Student: The target is an HTH hxlR-type domain-containing protein from Pseudomonadota: MKLGGRNIPSDTCRLVGDILGQIGNKWSILIMVLLSDQPWTFNALRREIGVITQKMLTSTLRGLERDGFVSRTILPGSVVRVEYQLTRLGREALQPMNALATFALSRKDAVLASRRAYDDA

The starting design is a 93-residue minibinder: SLLAKELKQDMNNFKYFFRKGVSYAERARGGDADADEDAVDSFALAVIFVSSVIAKAKKSGDGDYDDLIKKSQKLFSKTMKLLRSALKRLKNS

Backbone model:
Amino acid sequence: MKLGGRNIPSDTCRLVGDILGQIGNKWSILIMVLLSDQPWTFNALRREIGVITQKMLTSTLRGLERDGFVSRTILPGSVVRVEYQLTRLGREALQPMNALATFALSRKDAVLASRRAYDDA
Amino acid sequence: SLLAKELKQDMNNFKYFFRKGVSYAERARGGDADADEDAVDSFALAVIFVSSVIAKAKKSGDGDYDDLIKKSQKLFSKTMKLLRSALKRLKNS
Repeated sequence: MKLGGRNIPSDTCRLVGDILGQIGNKWSILIMVLLSDQPWTFNALRREIGVITQKMLTSTLRGLERDGFVSRTILPGSVVRVEYQLTRLGREALQPMNALATFALSRKDAVLASRRAYDDA
Repeated sequence: SLLAKELKQDMNNFKYFFRKGVSYAERARGGDADADEDAVDSFALAVIFVSSVIAKAKKSGDGDYDDLIKKSQKLFSKTMKLLRSALKRLKNS
């Protein structure tokens, strides 16, 4: 597979696709945005989002941690606290979303017209 | 400059999504509870754009952007507050 004129091995193409799928996920974006402001425990995130299932939050955080966008910290004390925070790499991963959001904003009328035509057919 | 143009574009996109988020949040408080889903999405995008302003301005190392950075940090905090309020209403709807 070629990207930007460079021949990219197929396992790298799969990695790029996996990363794009991860950061394009609605829950990943919301979780990363919340983490960009402050650290959160699992239960605090689940309560804050409200509508996310425990299964979805677990799998999303696991994927973000595996890709290095989110990290865990176990804070010492009389009660063990596990906090999630956005890494530097995670903050960088949010930036490509600017280009996608800009495209969506500039072409929203075309996309909405296509959806209406499809849904009315 | 190219940087100034990029910062202006990111700030304009921030304003668009921020205003959409406020509009959706008002609809939700007025009884259209599902509008808070759109408010959350709009405010999340607004946060991304204002974060881009902060990051690009800081990376430049140009002190002429210090006021923009401070204003953008305040906008980030305000937008996060509004996002969290929309999440709270959505949870309770």

Where do they meet?

Tutor: Binder helix 1 lies against target T102, L105 and K108. Helix 2 covers target L30, V33, M97, N98 and A101, while helix 3 runs from target S36 and D37 past W40 to E48 and G50. All structures and outcomes here come from computational prediction and interface scoring, not measurement.

Student: The first round is V40I+K91R. What happens?

Tutor: It is a better predicted binder and becomes the parent sequence. Binder I40 rests on target L30, as valine did. The lysine hydrogen-bonded to the backbone of target R47; arginine bonds to the backbone of target E48, packs against that residue and still touches G50. Its broad guanidinium group may suit this helix end, though either substitution could explain the gain.

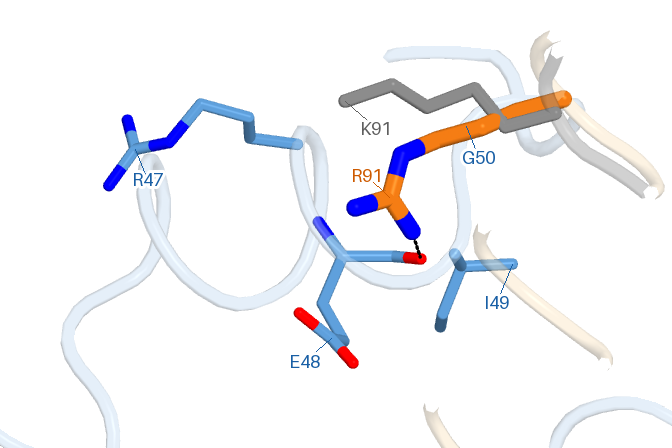
K91R near target R47, E48 and G50, with the old side chain gray, the new one orange and target residues blue. These views use one predicted model apiece and draw its polar contacts as dashes; the discussion ignores those that don't recur across predictions.

Student: What about F76R+R91Y?

Tutor: That is much less likely to bind, by the model. No reliable pose emerges to explain why. It gives up the phenylalanine against target D37 and the arginine bonded to target E48, and either may matter.

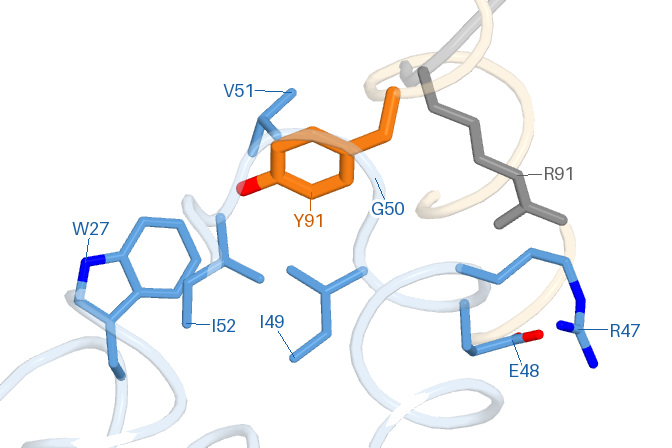
R91Y laid onto the parent's pose, near target R47, E48 and G50.

Student: And V47F+I48M?

Tutor: By the score, it is far inferior. Both binder positions still touch target V33, but methionine trades target L94 for N98, adding a backbone hydrogen bond, and binder F76 leaves target D37. The bulkier ring or more flexible methionine may disturb how the helices sit.

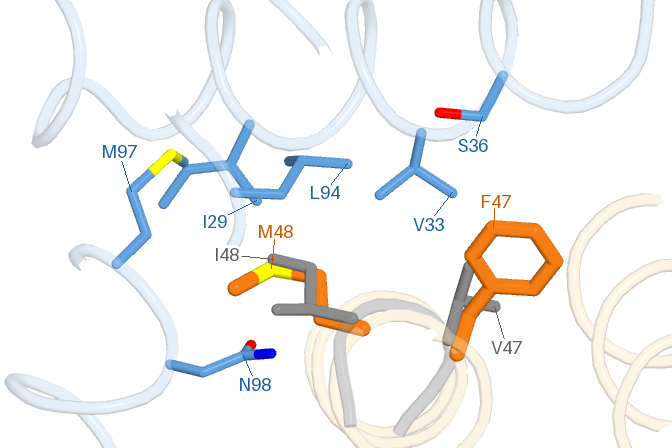
V47F+I48M beside target V33, L94, M97 and N98.

Student: How does F49E+S52H fare?

Tutor: It is a much poorer predicted binder. Glutamate hydrogen-bonds to target N98 but lacks the phenylalanine's contact with target A101. Histidine drops the serine's bond to N98 and lies against target L94 and Q95. Partly burying a charge or replacing the small serine could be costly.

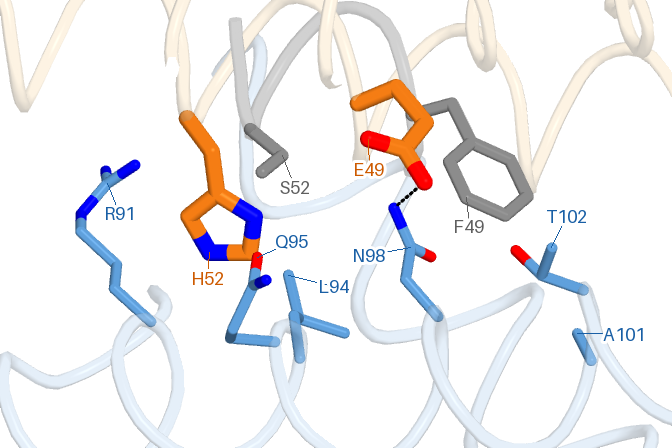
F49E+S52H beside target L94, Q95, N98 and A101.

Student: What does I48F+F76K do?

Tutor: The model makes it far less likely to bind. Binder F48 keeps the isoleucine's partners and adds target I29, while K76 swaps packing on target D37 for hydrogen bonds to S36. Binder S52, however, loses its bond to target N98. The new contacts apparently fail to make up for the old ones.

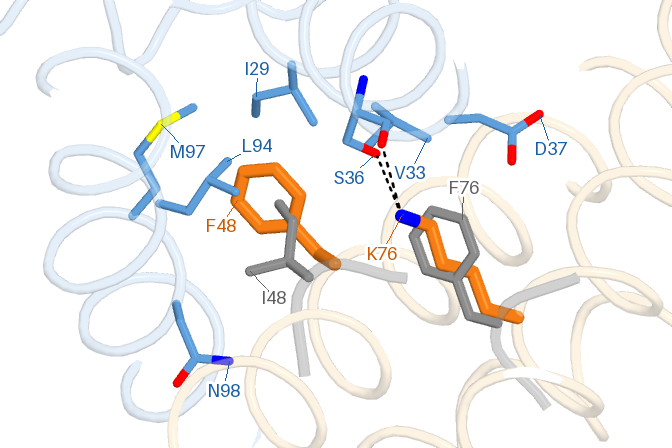
I48F+F76K beside target I29, V33, S36 and D37.

Student: Next comes A44M+L87Y.

Tutor: It is greatly inferior by the score, with no dependable pose. In the parent, binder A44 sits against target V33, and binder L87 against target L30 and L34. Both replacements are larger, so crowding is plausible.

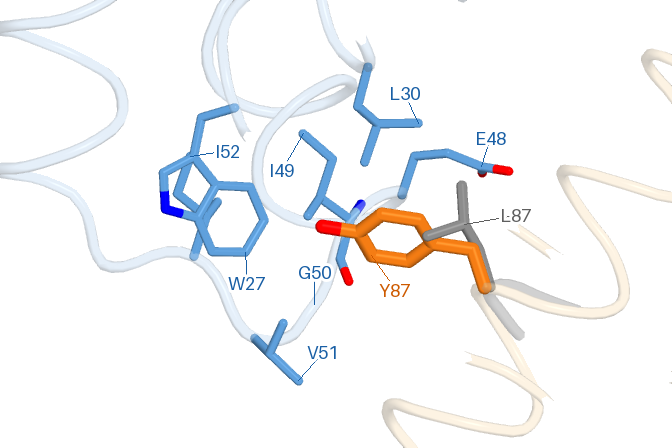
L87Y laid onto the parent's pose, near target L30, E48 and I49.

Student: What follows from Y16L+F49M?

Tutor: It is about as likely to bind, by the model, and the parent sequence stays. Leucine keeps the contact with target L105 but cannot make the tyrosine's hydrogen bond to K108. Methionine still touches target A101, while binder I48 and S52 take over packing on target N98. Neither ring seems essential.

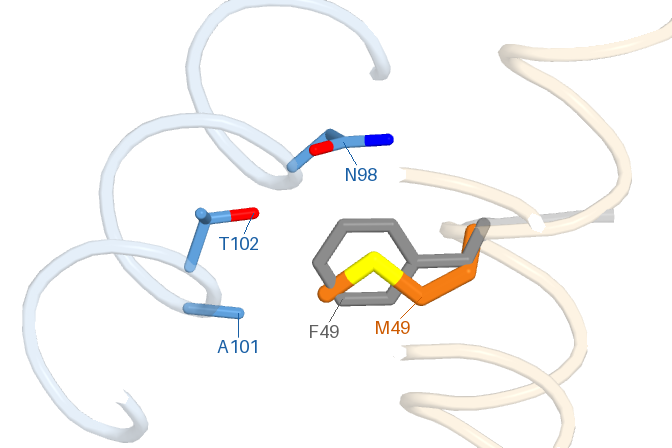
F49M beside target N98, A101 and T102.

Student: And N13M+R84Y?

Tutor: A far poorer predicted binder results, and the model cannot place it with confidence. Binder N13 hydrogen-bonded to target T102, and binder R84 lay against target W40 while forming a salt bridge with E48. Methionine and tyrosine cannot reproduce that chemistry, which may explain the drop.

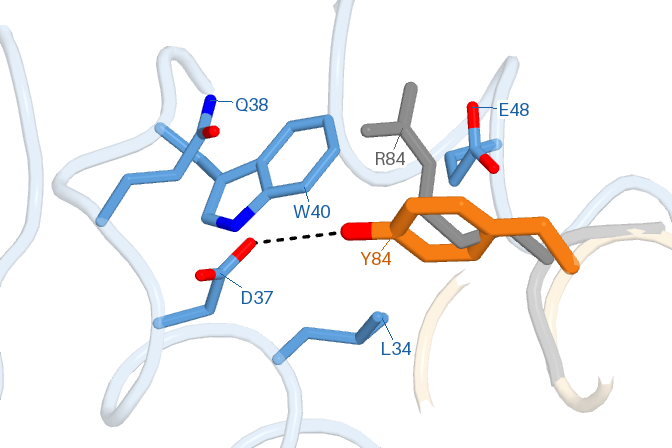
R84Y beside target D37, W40 and E48.

Student: What about N13S+R91Q?

Tutor: It is much inferior by the score. The shorter serine only grazes target T102. Glutamine keeps the contact with target G50 but loses the arginine's packing and backbone bond at target E48. Both substitutions stay polar, so reach or charge probably matters too.

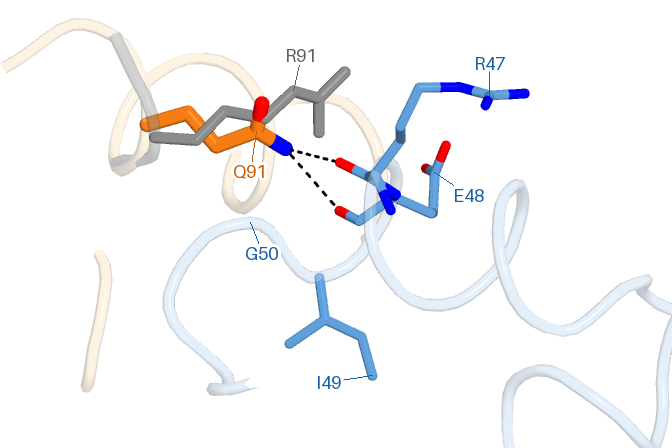
R91Q beside target R47, E48 and G50.

Student: How does I48M+L87R turn out?

Tutor: By the model, binding is far less likely, and no trustworthy pose appears. Binder I48 fitted against target V33, L94 and M97, and binder L87 against target L30 and L34. A charge among those leucines looks unfavorable, but I48M has already appeared in another poor variant and may share the blame.

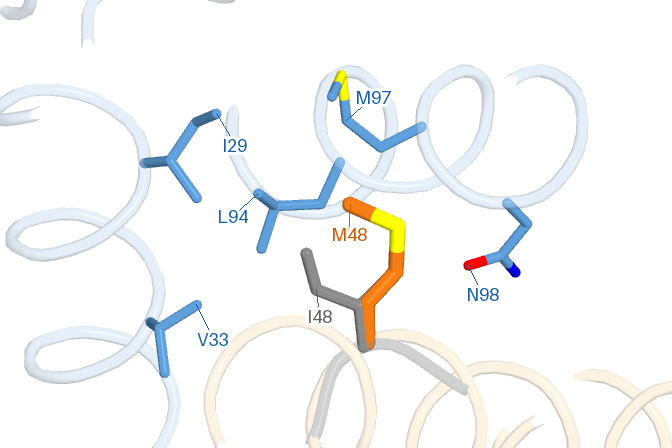
I48M laid onto the parent's pose, near target V33, L94 and M97.

Student: And M80F+R84Y?

Tutor: This is a much poorer predicted binder, with an uncertain pose. A rigid ring replaces the flexible methionine against target V33 and D37, and the salt bridge to target E48 is again impossible. Both variants carrying R84Y fare badly, which implicates it without isolating it.

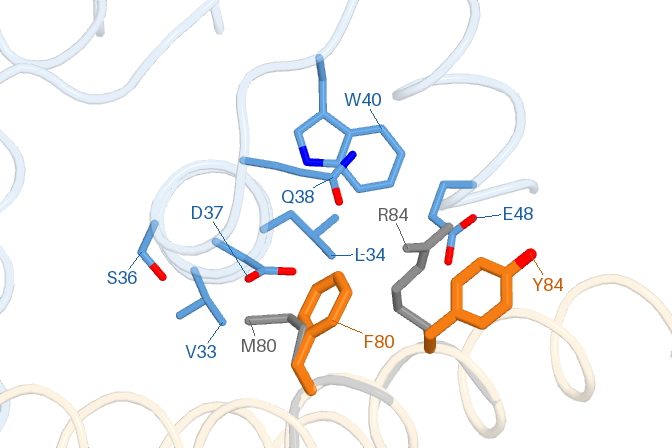
M80F+R84Y laid onto the parent's pose, near target V33, D37, W40 and E48.

Student: What happens with Y16F+I48V?

Tutor: It is inferior by the score. Phenylalanine stays on target L105 without bonding to K108, a loss tolerated earlier with leucine. Valine leaves target V33, L94 and M97 and touches only N98, so I suspect it is too short for that hydrophobic patch.

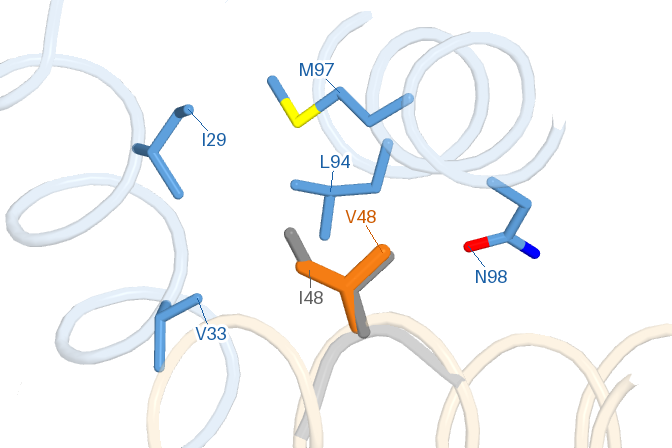
I48V beside target V33, L94, M97 and N98.

Student: What does A44T+F49A give?

Tutor: It is more likely to bind, by the model, and becomes the parent sequence. Threonine keeps the alanine's contact with target V33 and adds I29. Binder A49 leaves target A101 and scarcely reaches N98, but binder D10 now hydrogen-bonds to that asparagine, and binder I48 and S52 pack against it. Removing the ring may let these neighbors close in, though the threonine could equally supply the gain.

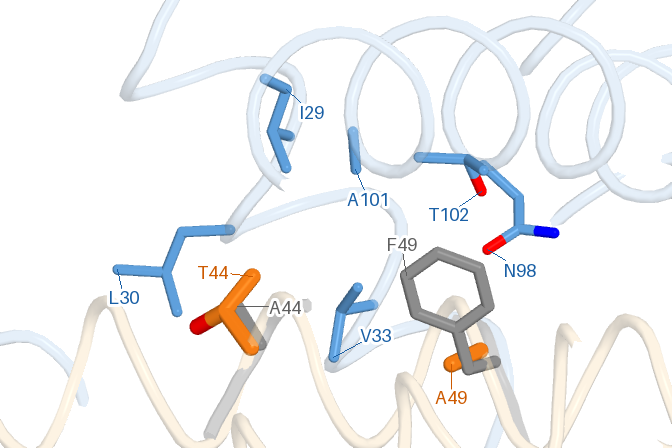
A44T+F49A beside target I29, V33, N98 and A101.

Student: Then K74E+M80I?

Tutor: It is an equally good predicted binder, or nearly so, and is not carried forward. Binder position 74 has no lasting target contact with either charge. Isoleucine keeps the methionine's contact with target D37 but loses V33, apparently at little cost.

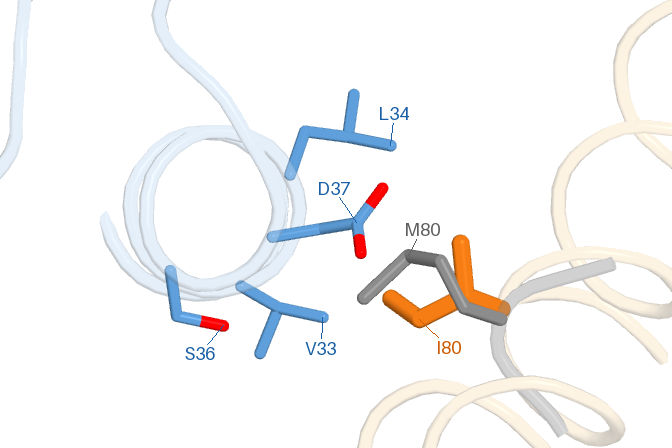
M80I beside target V33 and D37.

Student: And D34A+L90H?

Tutor: By the score, it is roughly level, so the parent stands. Binder position 34 makes no consistent target contact before or after. Histidine rests on target V51 as leucine did, suggesting that this spot accepts some polarity. Binder Y16 also regains its bond to target K108, without evident benefit.

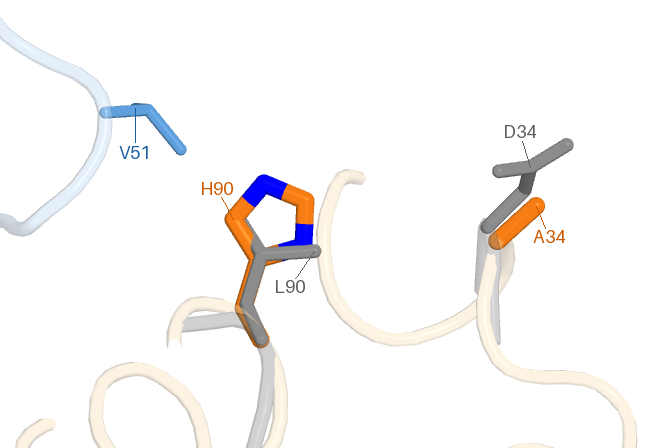
D34A+L90H, with target V51 drawn.

Student: How about A49V+L87M?

Tutor: The model finds it about as likely to bind, and the parent sequence stays. Valine, like alanine, only brushes target N98. Methionine keeps the leucine's contacts with target L34 and I49 and adds L30 and E48. Elsewhere contacts come and go, including the loss of binder L90 on target V51, perhaps offsetting the wider reach.

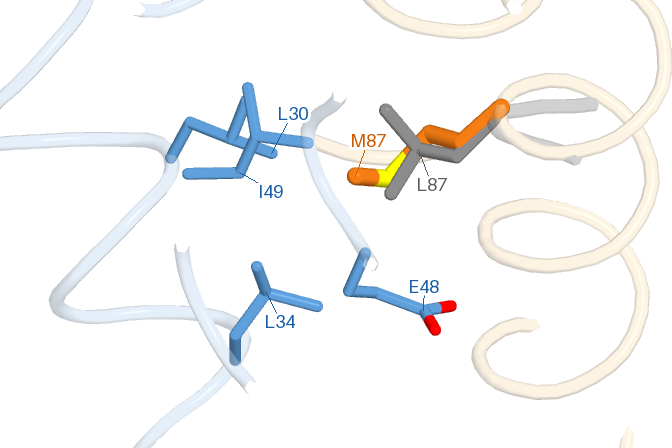
L87M beside target L30, L34, E48 and I49.

Student: What does D10N+L87I do?

Tutor: It is a poorer predicted binder. Asparagine preserves the aspartate's hydrogen bond to target N98. Isoleucine keeps target I49 but loses L34, and binder I40, T44 and L90 also lose contacts. Branching near the backbone may suit this spot less than leucine or methionine, although the lost charge could contribute.

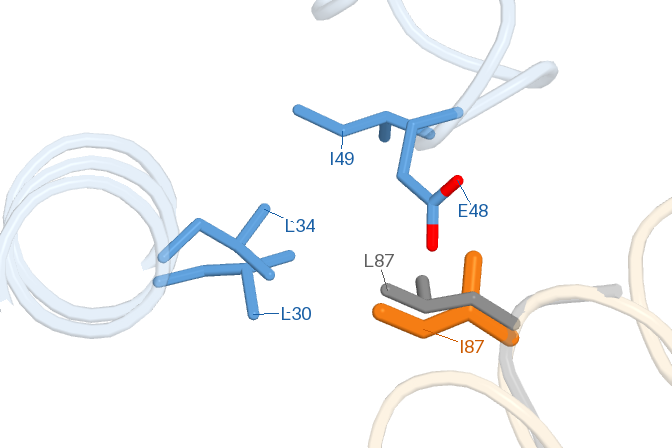
L87I beside target L30, L34 and I49.

Student: Which design is best overall?

Tutor: The one carrying V40I+K91R and A44T+F49A. It is a far better predicted binder than the start, with a confidently modelled interface: SLLAKELKQDMNNFKYFFRKGVSYAERARGGDADADEDAIDSFTLAVIAVSSVIAKAKKSGDGDYDDLIKKSQKLFSKTMKLLRSALKRLRNS

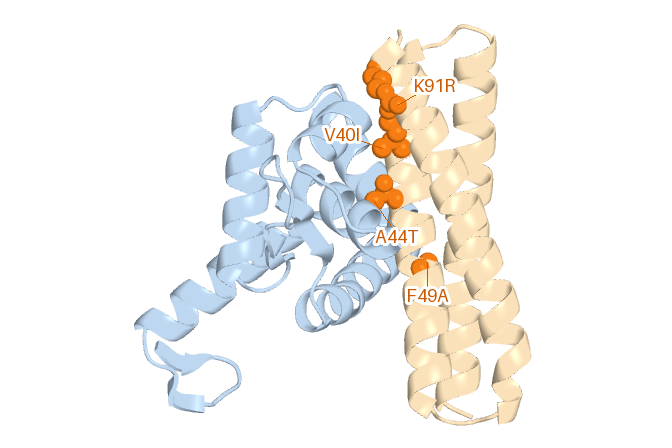
The final complex, with the target pale blue, the binder pale orange and side chains that differ from the start as orange spheres.

Student: So what does this target want from a binder?

Tutor: The predictions favor a hydrophobic center of moderately sized side chains. Binder I40, T44, V47 and I48 cover target I29, L30, V33 and M97, and leucine or methionine at binder position 87 meets target L34 and I49. Binder F76 and M80 rest against target D37, while F17 and a hydrophobic residue at 16 cover target L105.

Around that center, they favor polar partners with the right reach: binder R84 and R91 at target E48, binder N13 at target T102, and binder D10 and S52 at target N98. Binder position 49 can be small, and 34, 74 and 90 look tolerant.

They argue against extra bulk in the center, shortening binder I48, charge at binder positions 49, 76 or 87, and replacing either of those arginines. Since the substitutions all come in pairs, each preference remains an inference.